The target was molybdopterin synthase sulfur carrier subunit, from the Terrabacteria group.

Target sequence: MSQVTVLLRGAYRDFAGRSRMSVDAATVGEALERAIEACPALRERVRDEHGRLREHLNVFANDEDIRRLDGERTALNEGDIVHLIPAISGG

Starting antibody Fv, numbered sequentially along each chain: VH: QVELVQSGAEVKKPGESLKISCKGSGYSAATDLVGWVRQAPGKGLEWMGIINRDDGAARYSPSFQGQVTISADKSISTAYLQWSSLKASDTAMYYCATLNILRETLAYWGQGTLVTVSS VL: DIALTQPASVSGSPGQSITISCTGTSSDPDYVLVVSWYQQHPGKAPKLMIYDDDERASGVSNRFSGSKSGNTASLTISGLQAEDEADYYCSSFDWEILENVFGGGTKLTVL

The predicted pose of the binder on its target:
């Protein structure tokens, strides 16, 4: 378990009423679940009906897109940052 | 460290075309977006638009849509800002900057290109 | 759409502290302001000072600090020095229209 920051960008921070939160998590997937537990309104914006990440959500661990890592199984270290970013097509 | 080097100052007449450049080095995945910012003499900063260097897709502020063209040549790491017909009101300093979408910041800036348009 | 409002000017004496405000407004009642701050000396490109409301950019003196209360952000400069005389811009990213937004800028005079 590591203390990490979840940063909310775009409409995600408006839904949550905050731009960031601190959670204890070992993986990106756990960090997302802790954020959803703290802000239940995030669940349907982050996850589809099958529990998968929404297609128009980009998730970064520090400076790396988790799709280039181990996805939600990506391990987190103390002080890491998990970014929730709306996809921006073309820029 | 990203470094952005812009083309030199320009003195032009109304109706002339112009293309200015912004050559970058040291890019990372988080800095694939290049923005253009205008600053008229004695005025504040105005956002013009962005381009994704990887796919060449540009987005424009409404005030600049149809007024300029933003483009890029990935093979030489260069972004461009272009006018087909300059106006006197285009007289300004023009900056390129990297937009870091992870932090919503313009972390690295070019030195600026002064464009003077006068009769 | 987001709009950012700054005072046109502020002044202070060497050694003092000053604060520059930036108020964000939007038609969205759920809007949450997040700002960055830029310093610009005459004839120079802007330099990123603060991001995410209160995080100092690399190499920025701890005399510069950011804070936010509601939708008003503040840049505070302590131990004011002559080289701090510059224009200061707050900025925020408008996710609805995918563009960056600048405040009108604040001229800081040190005297």
């Amino acid at each position: 378990m590591s203390q990490v920051t979840v940063l909310l960008r775009g409409a995600y921070r408006d839904f949550a009423g905050r731009s960031r939160m601190s959670v204890d998590a070992a993986t990106v997937g756990e960090a997302l679940e802790r954020a959803i537990e703290a802000c239940p309104a995030l669940r349907e914006r982050v996850r589809d009906e099958h529990g998968r990440l929404r297609e128009h959500l980009n998730v970064f661990a520090n400076d790396e897109d988790i799709r280039r890592l181990d996805g939600e199984r990506t391990a987190l270290n103390e002080g890491d940052i998990v970014h929730l970013i709306p996809a921006i097509s073309g820029g | 460290q990203v470094e952005l080097v812009q083309s030199g100052a320009e003195v032009k007449k109304p109706g002339e075309s112009l293309k200015i450049s912004c050559k970058g080095s040291g890019y990372s995945a988080a800095t694939d977006l290049v923005g253009w910012v205008r600053q008229a003499p004695g005025k504040g900063l105005e956002w013009m638009g962005i381009i994704n260097r990887d796919d060449g897709a540009a987005r424009y502020s409404p005030s600049f849509q149809g007024q300029v063209t933003i483009s890029a040549d990935k093979s030489i790491s260069t972004a461009y800002l272009q006018w087909s017909s300059l106006k006197a009101s285009d007289t300004a300093m023009y900056y390129c900057a990297t937009l870091n979408i992870l932090r919503e910041t313009l972390a690295y800036w070019g030195q600026g290109t002064l464009v003077t348009v006068s009769s | 759409d987001i709009a950012l409002t700054q005072p046109a000017s502020v002044s202070g004496s060497p050694g003092q502290s000053i604060t520059i405000s930036c108020t964000g407004t939007s038609s969205d009642p759920d809007y949450v302001l997040v700002v960055s701050w830029y310093q610009q000396h005459p004839g120079k490109a802007p330099k990123l000072m603060i991001y995410d409301d209160d995080e100092r950019a690399s190499g920025v003196s701890n005399r510069f600090s950011g804070s936010k209360s509601g939708n008003t952000a503040s840049l505070t400069i302590s131990g004011l020095q002559a080289e701090d005389e510059a224009d200061y811009y707050c900025s925020s990213f408008d996710w609805e229209i995918l563009e960056n937004v600048f405040g009108g800028g604040t001229k800081l005079t040190v005297l």

All structures and binding effects were computed, and none was measured.

Heavy-chain Arg103Thr came out ahead of the starting design in the prediction. In CDR-H3, the arginine had formed a salt bridge with target Asp63, whereas the threonine only grazed target Arg9. Nearby, heavy-chain Ile101 gained a contact with target Phe60. The shorter side chain may have let the loop settle against this hydrophobic surface, outweighing the lost charge pair. This design became the incumbent, the base for the next change.

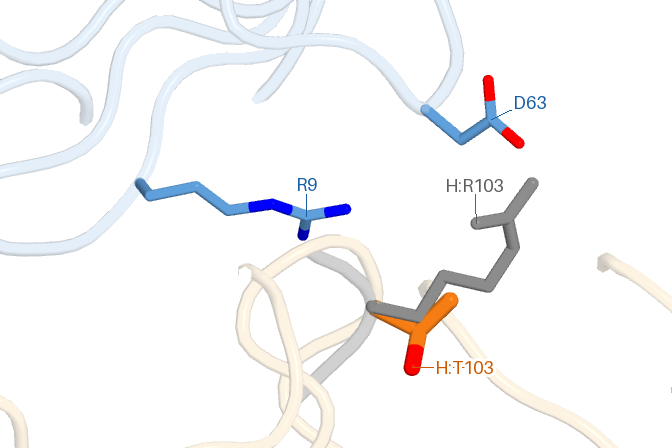
Heavy-chain Arg103Thr, with the old side chain in gray, the new one in orange, and target Arg9 and Asp63 in blue. Dashes in these pictures mark polar contacts in a single prediction; the text counts only contacts that most of the models share.

With heavy-chain Leu102Arg, predicted affinity was far lower than the incumbent's. This CDR-H3 leucine had rested against target Phe60, Asp63 and His83 and made a backbone hydrogen bond to target Arg9. Arginine kept much of that arrangement, reached target Ile85 and formed a salt bridge with Asp63, but heavy-chain Ile101 lost its contact with Phe60. A long, charged side chain probably suited this largely nonpolar patch poorly, even with an acidic partner available. Leucine was retained.

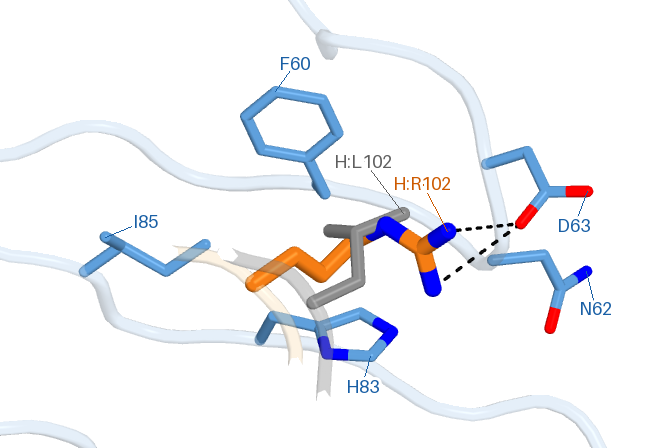
Heavy-chain Leu102Arg beside target Phe60, Asp63, His83 and Ile85.

Light-chain Tyr31Lys, in CDR-L1, was predicted to be beneficial. Both the tyrosine and the lysine made only marginal contact with target Asp14, but their surroundings differed. Light-chain Val32 gained a backbone hydrogen bond to target Arg13, and an unfavorable approach between light-chain Asp28 and target Asp14 disappeared. Adding a positive charge plausibly made this acidic loop more compatible with Asp14. The change was carried forward alongside heavy-chain Thr103.

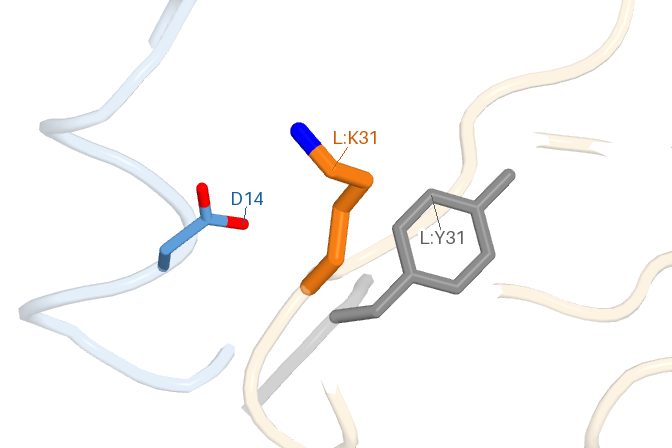
Light-chain Tyr31Lys near target Asp14.

The double change heavy-chain Leu102Ile/Glu104Gln fell far behind in the prediction. In the incumbent, Leu102 had occupied the patch around target Phe60, while Glu104 had lain against target Arg9 and paired with target Arg13. The variant could not be placed reliably on the target, so there were no new contacts to interpret. Branching closer to the backbone at 102, loss of the charge at 104, or both could have been responsible. Neither change was kept.

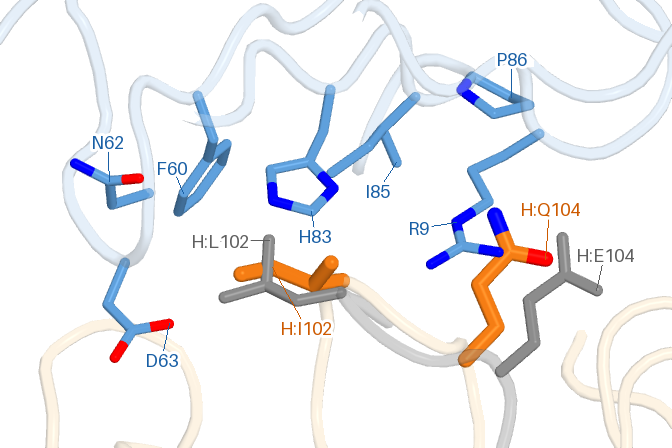
Heavy-chain Leu102Ile/Glu104Gln with target Arg9, Phe60, Asp63 and His83.

Light-chain Trp95Ile was predicted to be neutral. The CDR-L3 tryptophan had covered target Arg9, Gly10, Ile85, Pro86 and Ile88, and isoleucine still reached Arg9, Pro86 and Ile88. Elsewhere, salt bridges appeared from heavy-chain Glu104 to target Arg9 and from light-chain Lys31 to target Asp14, and heavy-chain Leu102 gained a backbone hydrogen bond to target His83. These gains may have offset the smaller hydrophobic footprint. The incumbent stayed as it was.

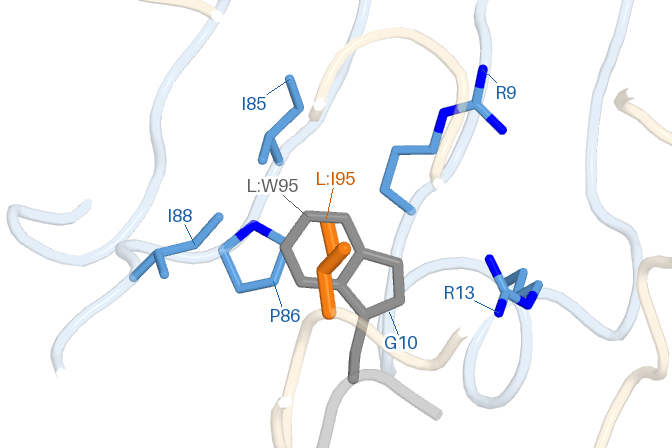
Light-chain Trp95Ile among target Arg9, Gly10, Ile85, Pro86 and Ile88.

Light-chain Glu96Asp left predicted affinity about the same. Both versions of this CDR-L3 residue placed a negative charge near target Asp14. Shortening the side chain apparently did nothing to relieve the repulsion, and glutamate stayed.

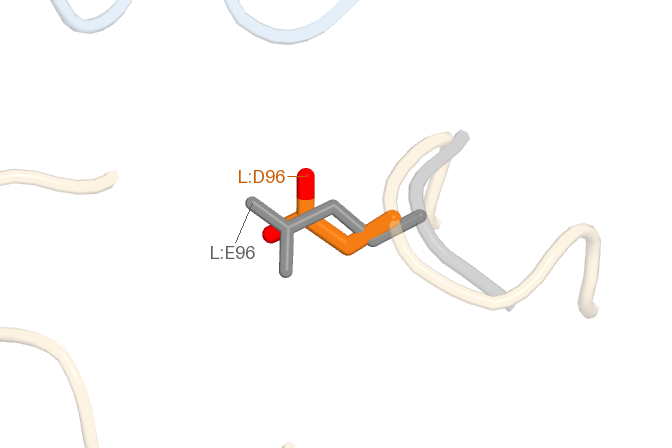
Light-chain Glu96Asp, with no target residue close enough to be drawn.

By the model, heavy-chain Leu102Tyr made the antibody much less likely to bind. Tyrosine preserved the backbone hydrogen bond to target Arg9 and the contact with target Phe60, but lost leucine's contacts with target Asp63 and His83. Heavy-chain Ile101 also separated from target Ile85, and light-chain Trp95 from target Arg9. Together with the arginine result, this suggested a site that fitted leucine closely and accommodated larger, more polar side chains badly. The change was dropped.

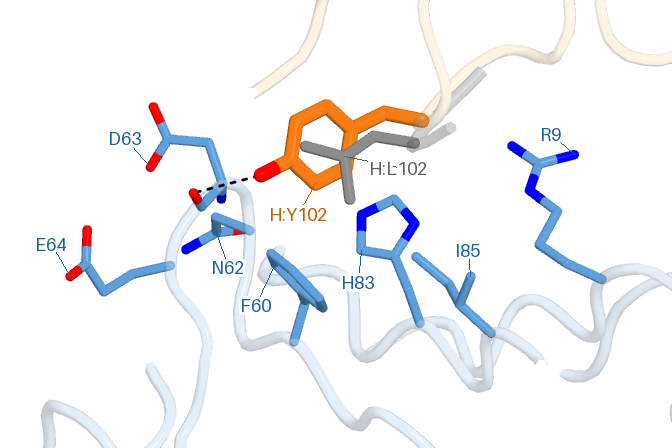
Heavy-chain Leu102Tyr with target Arg9, Phe60, Asp63, His83 and Ile85.

Light-chain Glu99Ser came out level with the incumbent in the prediction. Neither residue made a lasting contact with the target from this CDR-L3 position, which probably explained why removing the charge mattered so little. It was not adopted.

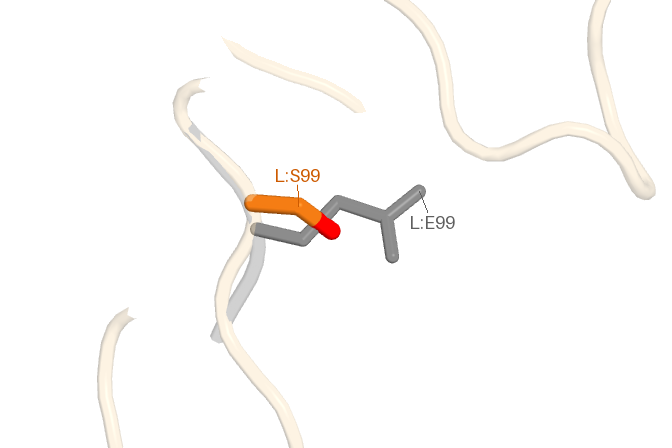
Light-chain Glu99Ser, with no target residue within drawing range.

Light-chain Val32Ala was expected to hurt binding. In CDR-L1, valine had made backbone hydrogen bonds to target Arg13 and Asp14 and nestled against target Arg13, Gly17 and Arg18. Alanine kept only the packing with Arg13 and the bond to Asp14. At target Arg20, light-chain Asp54 lost its salt bridge, while light-chain Asp52 exchanged a backbone hydrogen bond for a salt bridge. A new hydrogen bond from heavy-chain Asn52 to the backbone of target Ile88 apparently did not compensate for the looser hold of CDR-L1. Valine remained.

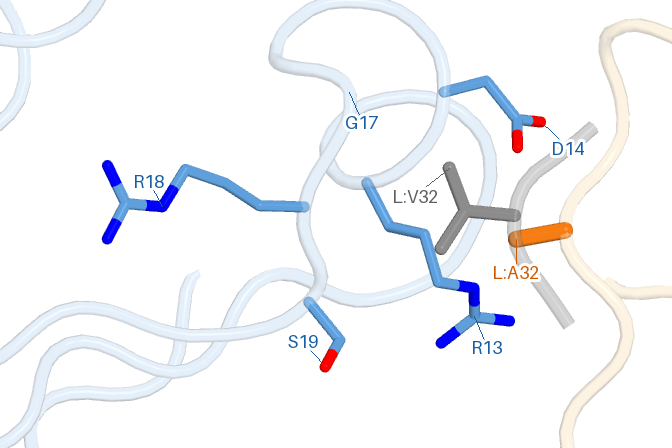
Light-chain Val32Ala next to target Arg13, Asp14, Gly17 and Arg18.

Heavy-chain Glu104Asp was predicted to be deleterious. Aspartate kept the glutamate's contact with target Arg9 and its salt bridge to target Arg13, and even added a salt bridge to Arg9. At target Ile88, heavy-chain Asn52 gained a hydrogen bond to the backbone and light-chain Leu98 lost contact. These contacts did not clearly explain the result, although the shorter acid may have shifted the antibody as it reached for the arginines. The incumbent kept glutamate.

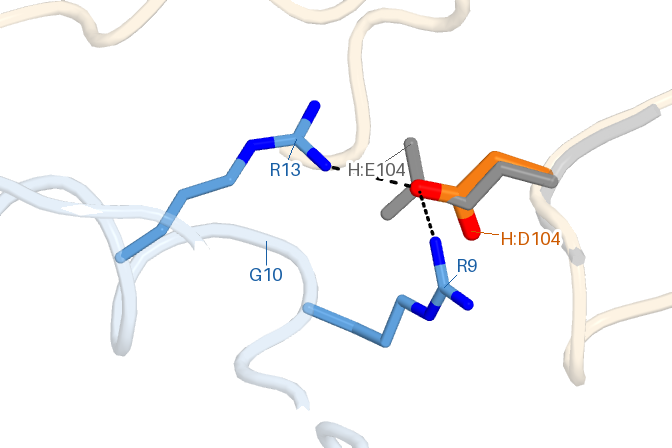
Heavy-chain Glu104Asp with target Arg9, Gly10 and Arg13.

Predicted affinity was essentially unchanged by light-chain Asp54Ala, in CDR-L2. The aspartate's salt bridge to target Arg20 was lost, and alanine found no stable partner. Light-chain Val32 also lost contact with target Arg18. However, light-chain Asp52 switched from a backbone hydrogen bond to a salt bridge with Arg20, so the neighboring acid seemed able to stand in. The change was set aside.

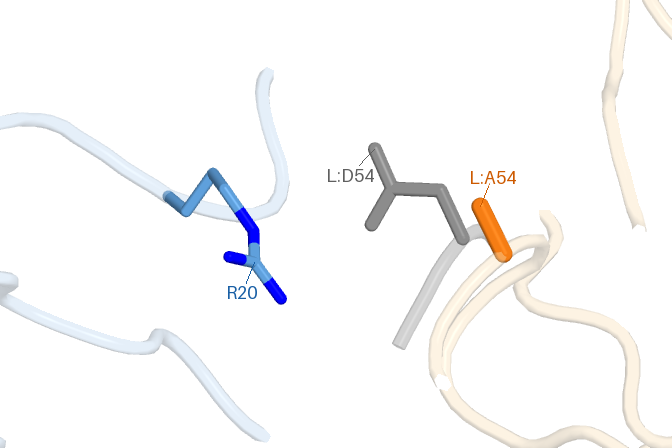
Light-chain Asp54Ala near target Arg20.

Light-chain Trp95Glu came out behind in the prediction. Glutamate touched target Gly10 and Pro86 but gave up the tryptophan's contacts with target Arg9, Ile85 and Ile88. Light-chain Lys31 paired with target Asp14, and backbone hydrogen bonds formed from heavy-chain Leu102 to target His83 and from light-chain Phe93 to target Arg13, apparently without covering the cost. Since isoleucine had been tolerated, the position seemed to need nonpolar character more than an aromatic ring. The design was discarded.

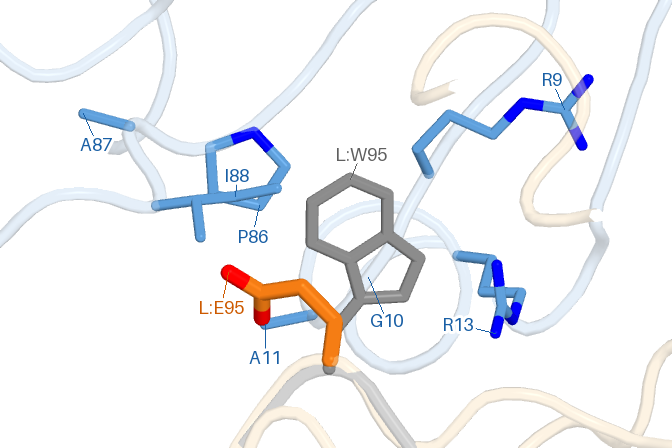
Light-chain Trp95Glu among target Arg9, Gly10, Pro86 and Ile88.

The design with light-chain Val32Asn was, by the model, about as likely to bind as the incumbent. Like alanine, asparagine lost the contacts with target Gly17 and Arg18. Unlike alanine, it preserved the backbone hydrogen bonds to both target Arg13 and Asp14, and it added a hydrogen bond to Asp14. Heavy-chain Glu104 gained a salt bridge to target Arg9, while light-chain Asp52 lost its backbone bond to target Arg20. Polar contacts seemed able to replace some of valine's packing, but the change was not taken up.

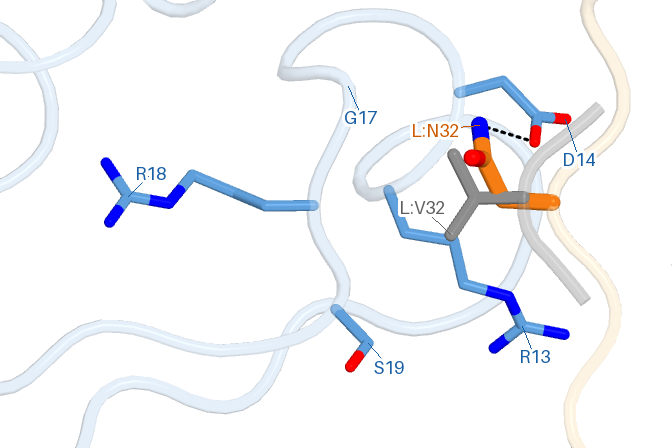
Light-chain Val32Asn next to target Arg13, Asp14, Gly17 and Arg18.

Heavy-chain Ala30Ile/light-chain Trp95Ile gave higher predicted affinity. In CDR-H1, alanine had made no persistent contact, whereas the longer isoleucine reached target Asp63. Light-chain Ile95 again lay against target Arg9, Pro86 and Ile88, giving up Gly10 and Ile85. Salt bridges formed from heavy-chain Glu104 to target Arg9 and from light-chain Lys31 to target Asp14, and light-chain Phe93 gained a backbone hydrogen bond to target Arg13. Trp95Ile alone had been neutral on the same incumbent, which pointed to Ala30Ile, acting either independently or together with it. Both changes entered the incumbent.

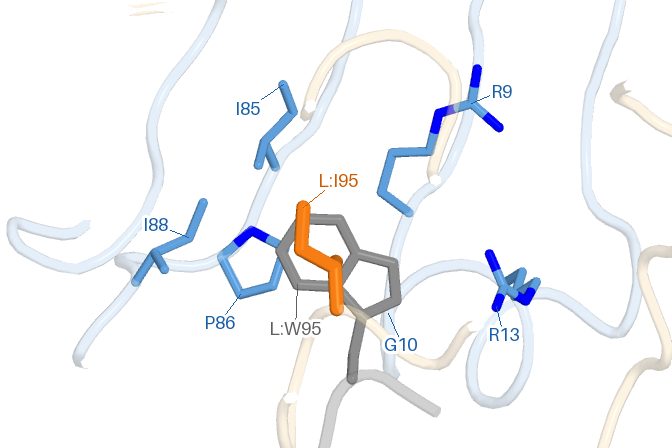
Light-chain Trp95Ile with target Arg9, Arg13, Pro86 and Ile88.

Heavy-chain Ala57His was expected neither to help nor to hurt. The CDR-H2 alanine had touched target Gly90, near the C terminus, and histidine held no consistent contact. That contact with the tail probably contributed little. Alanine was kept.

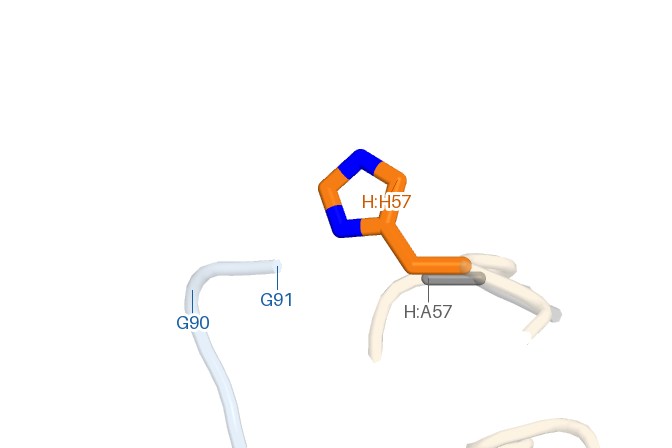
Heavy-chain Ala57His near target Gly90 and Gly91.

Heavy-chain Arg59Phe, also in CDR-H2, was predicted to be neutral. Arginine had lain against target Gly90, and phenylalanine extended the contact to target Ser89. These small, probably mobile residues may have offered an aromatic ring little surface to bury. The incumbent was unchanged.

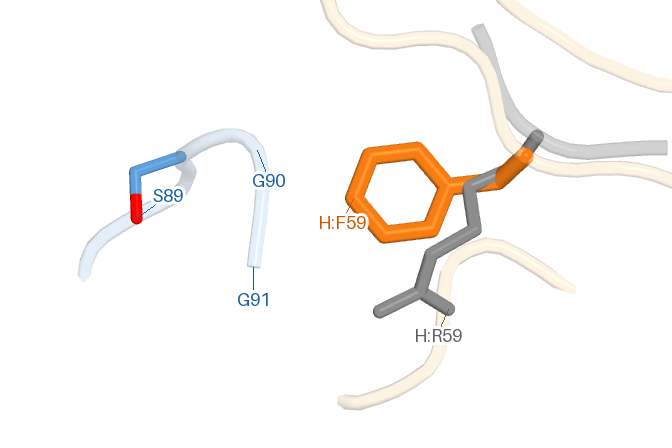
Heavy-chain Arg59Phe beside target Ser89, Gly90 and Gly91.

The best design overall carried heavy-chain Ala30Ile/Arg103Thr and light-chain Tyr31Lys/Trp95Ile. It came out far ahead of the start in the prediction, with a confidently modelled interface.

Final sequence: VH: QVELVQSGAEVKKPGESLKISCKGSGYSAITDLVGWVRQAPGKGLEWMGIINRDDGAARYSPSFQGQVTISADKSISTAYLQWSSLKASDTAMYYCATLNILTETLAYWGQGTLVTVSS VL: DIALTQPASVSGSPGQSITISCTGTSSDPDKVLVVSWYQQHPGKAPKLMIYDDDERASGVSNRFSGSKSGNTASLTISGLQAEDEADYYCSSFDIEILENVFGGGTKLTVL

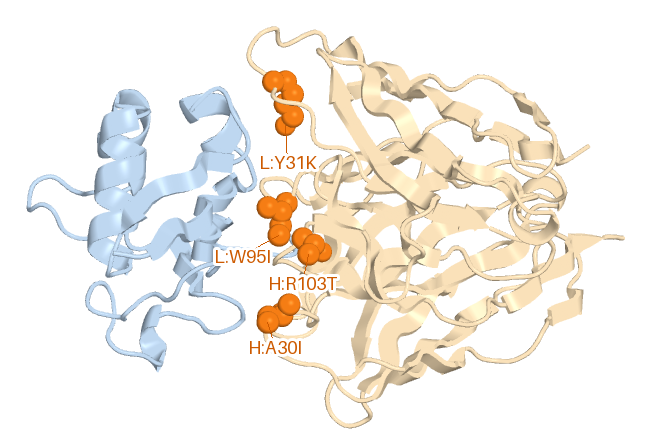
The whole final complex, with the target in pale blue, the antibody in pale orange, and side chains that differ from the start as orange spheres.

Taken together, the predictions favored aliphatic side chains against target Phe60, Ile85, Pro86 and Ile88, supplied chiefly by heavy-chain Ile101 and Leu102 and light-chain Ile95 and Leu98. Leucine was the preferred residue at heavy-chain 102, while light-chain 95 accepted either isoleucine or tryptophan. Target Arg9, Arg13 and Arg20 were met by acids, namely heavy-chain Glu104 and the CDR-L2 cluster, within which light-chain Asp54 was dispensable. Near target Arg13 and Asp14, the model favored lysine at light-chain 31 and a residue at 32, valine or asparagine, that preserved the backbone hydrogen bonds. It also favored threonine over arginine at heavy-chain 103 and, alongside light-chain Ile95, isoleucine at heavy-chain 30.

The changes to avoid, by the model, were arginine or tyrosine at heavy-chain 102, the heavy-chain Leu102Ile/Glu104Gln pair, a shorter acid at heavy-chain 104, alanine at light-chain 32 and glutamate at light-chain 95. Changes facing the target's glycine tail made little difference, and an added salt bridge did not by itself signal higher predicted affinity.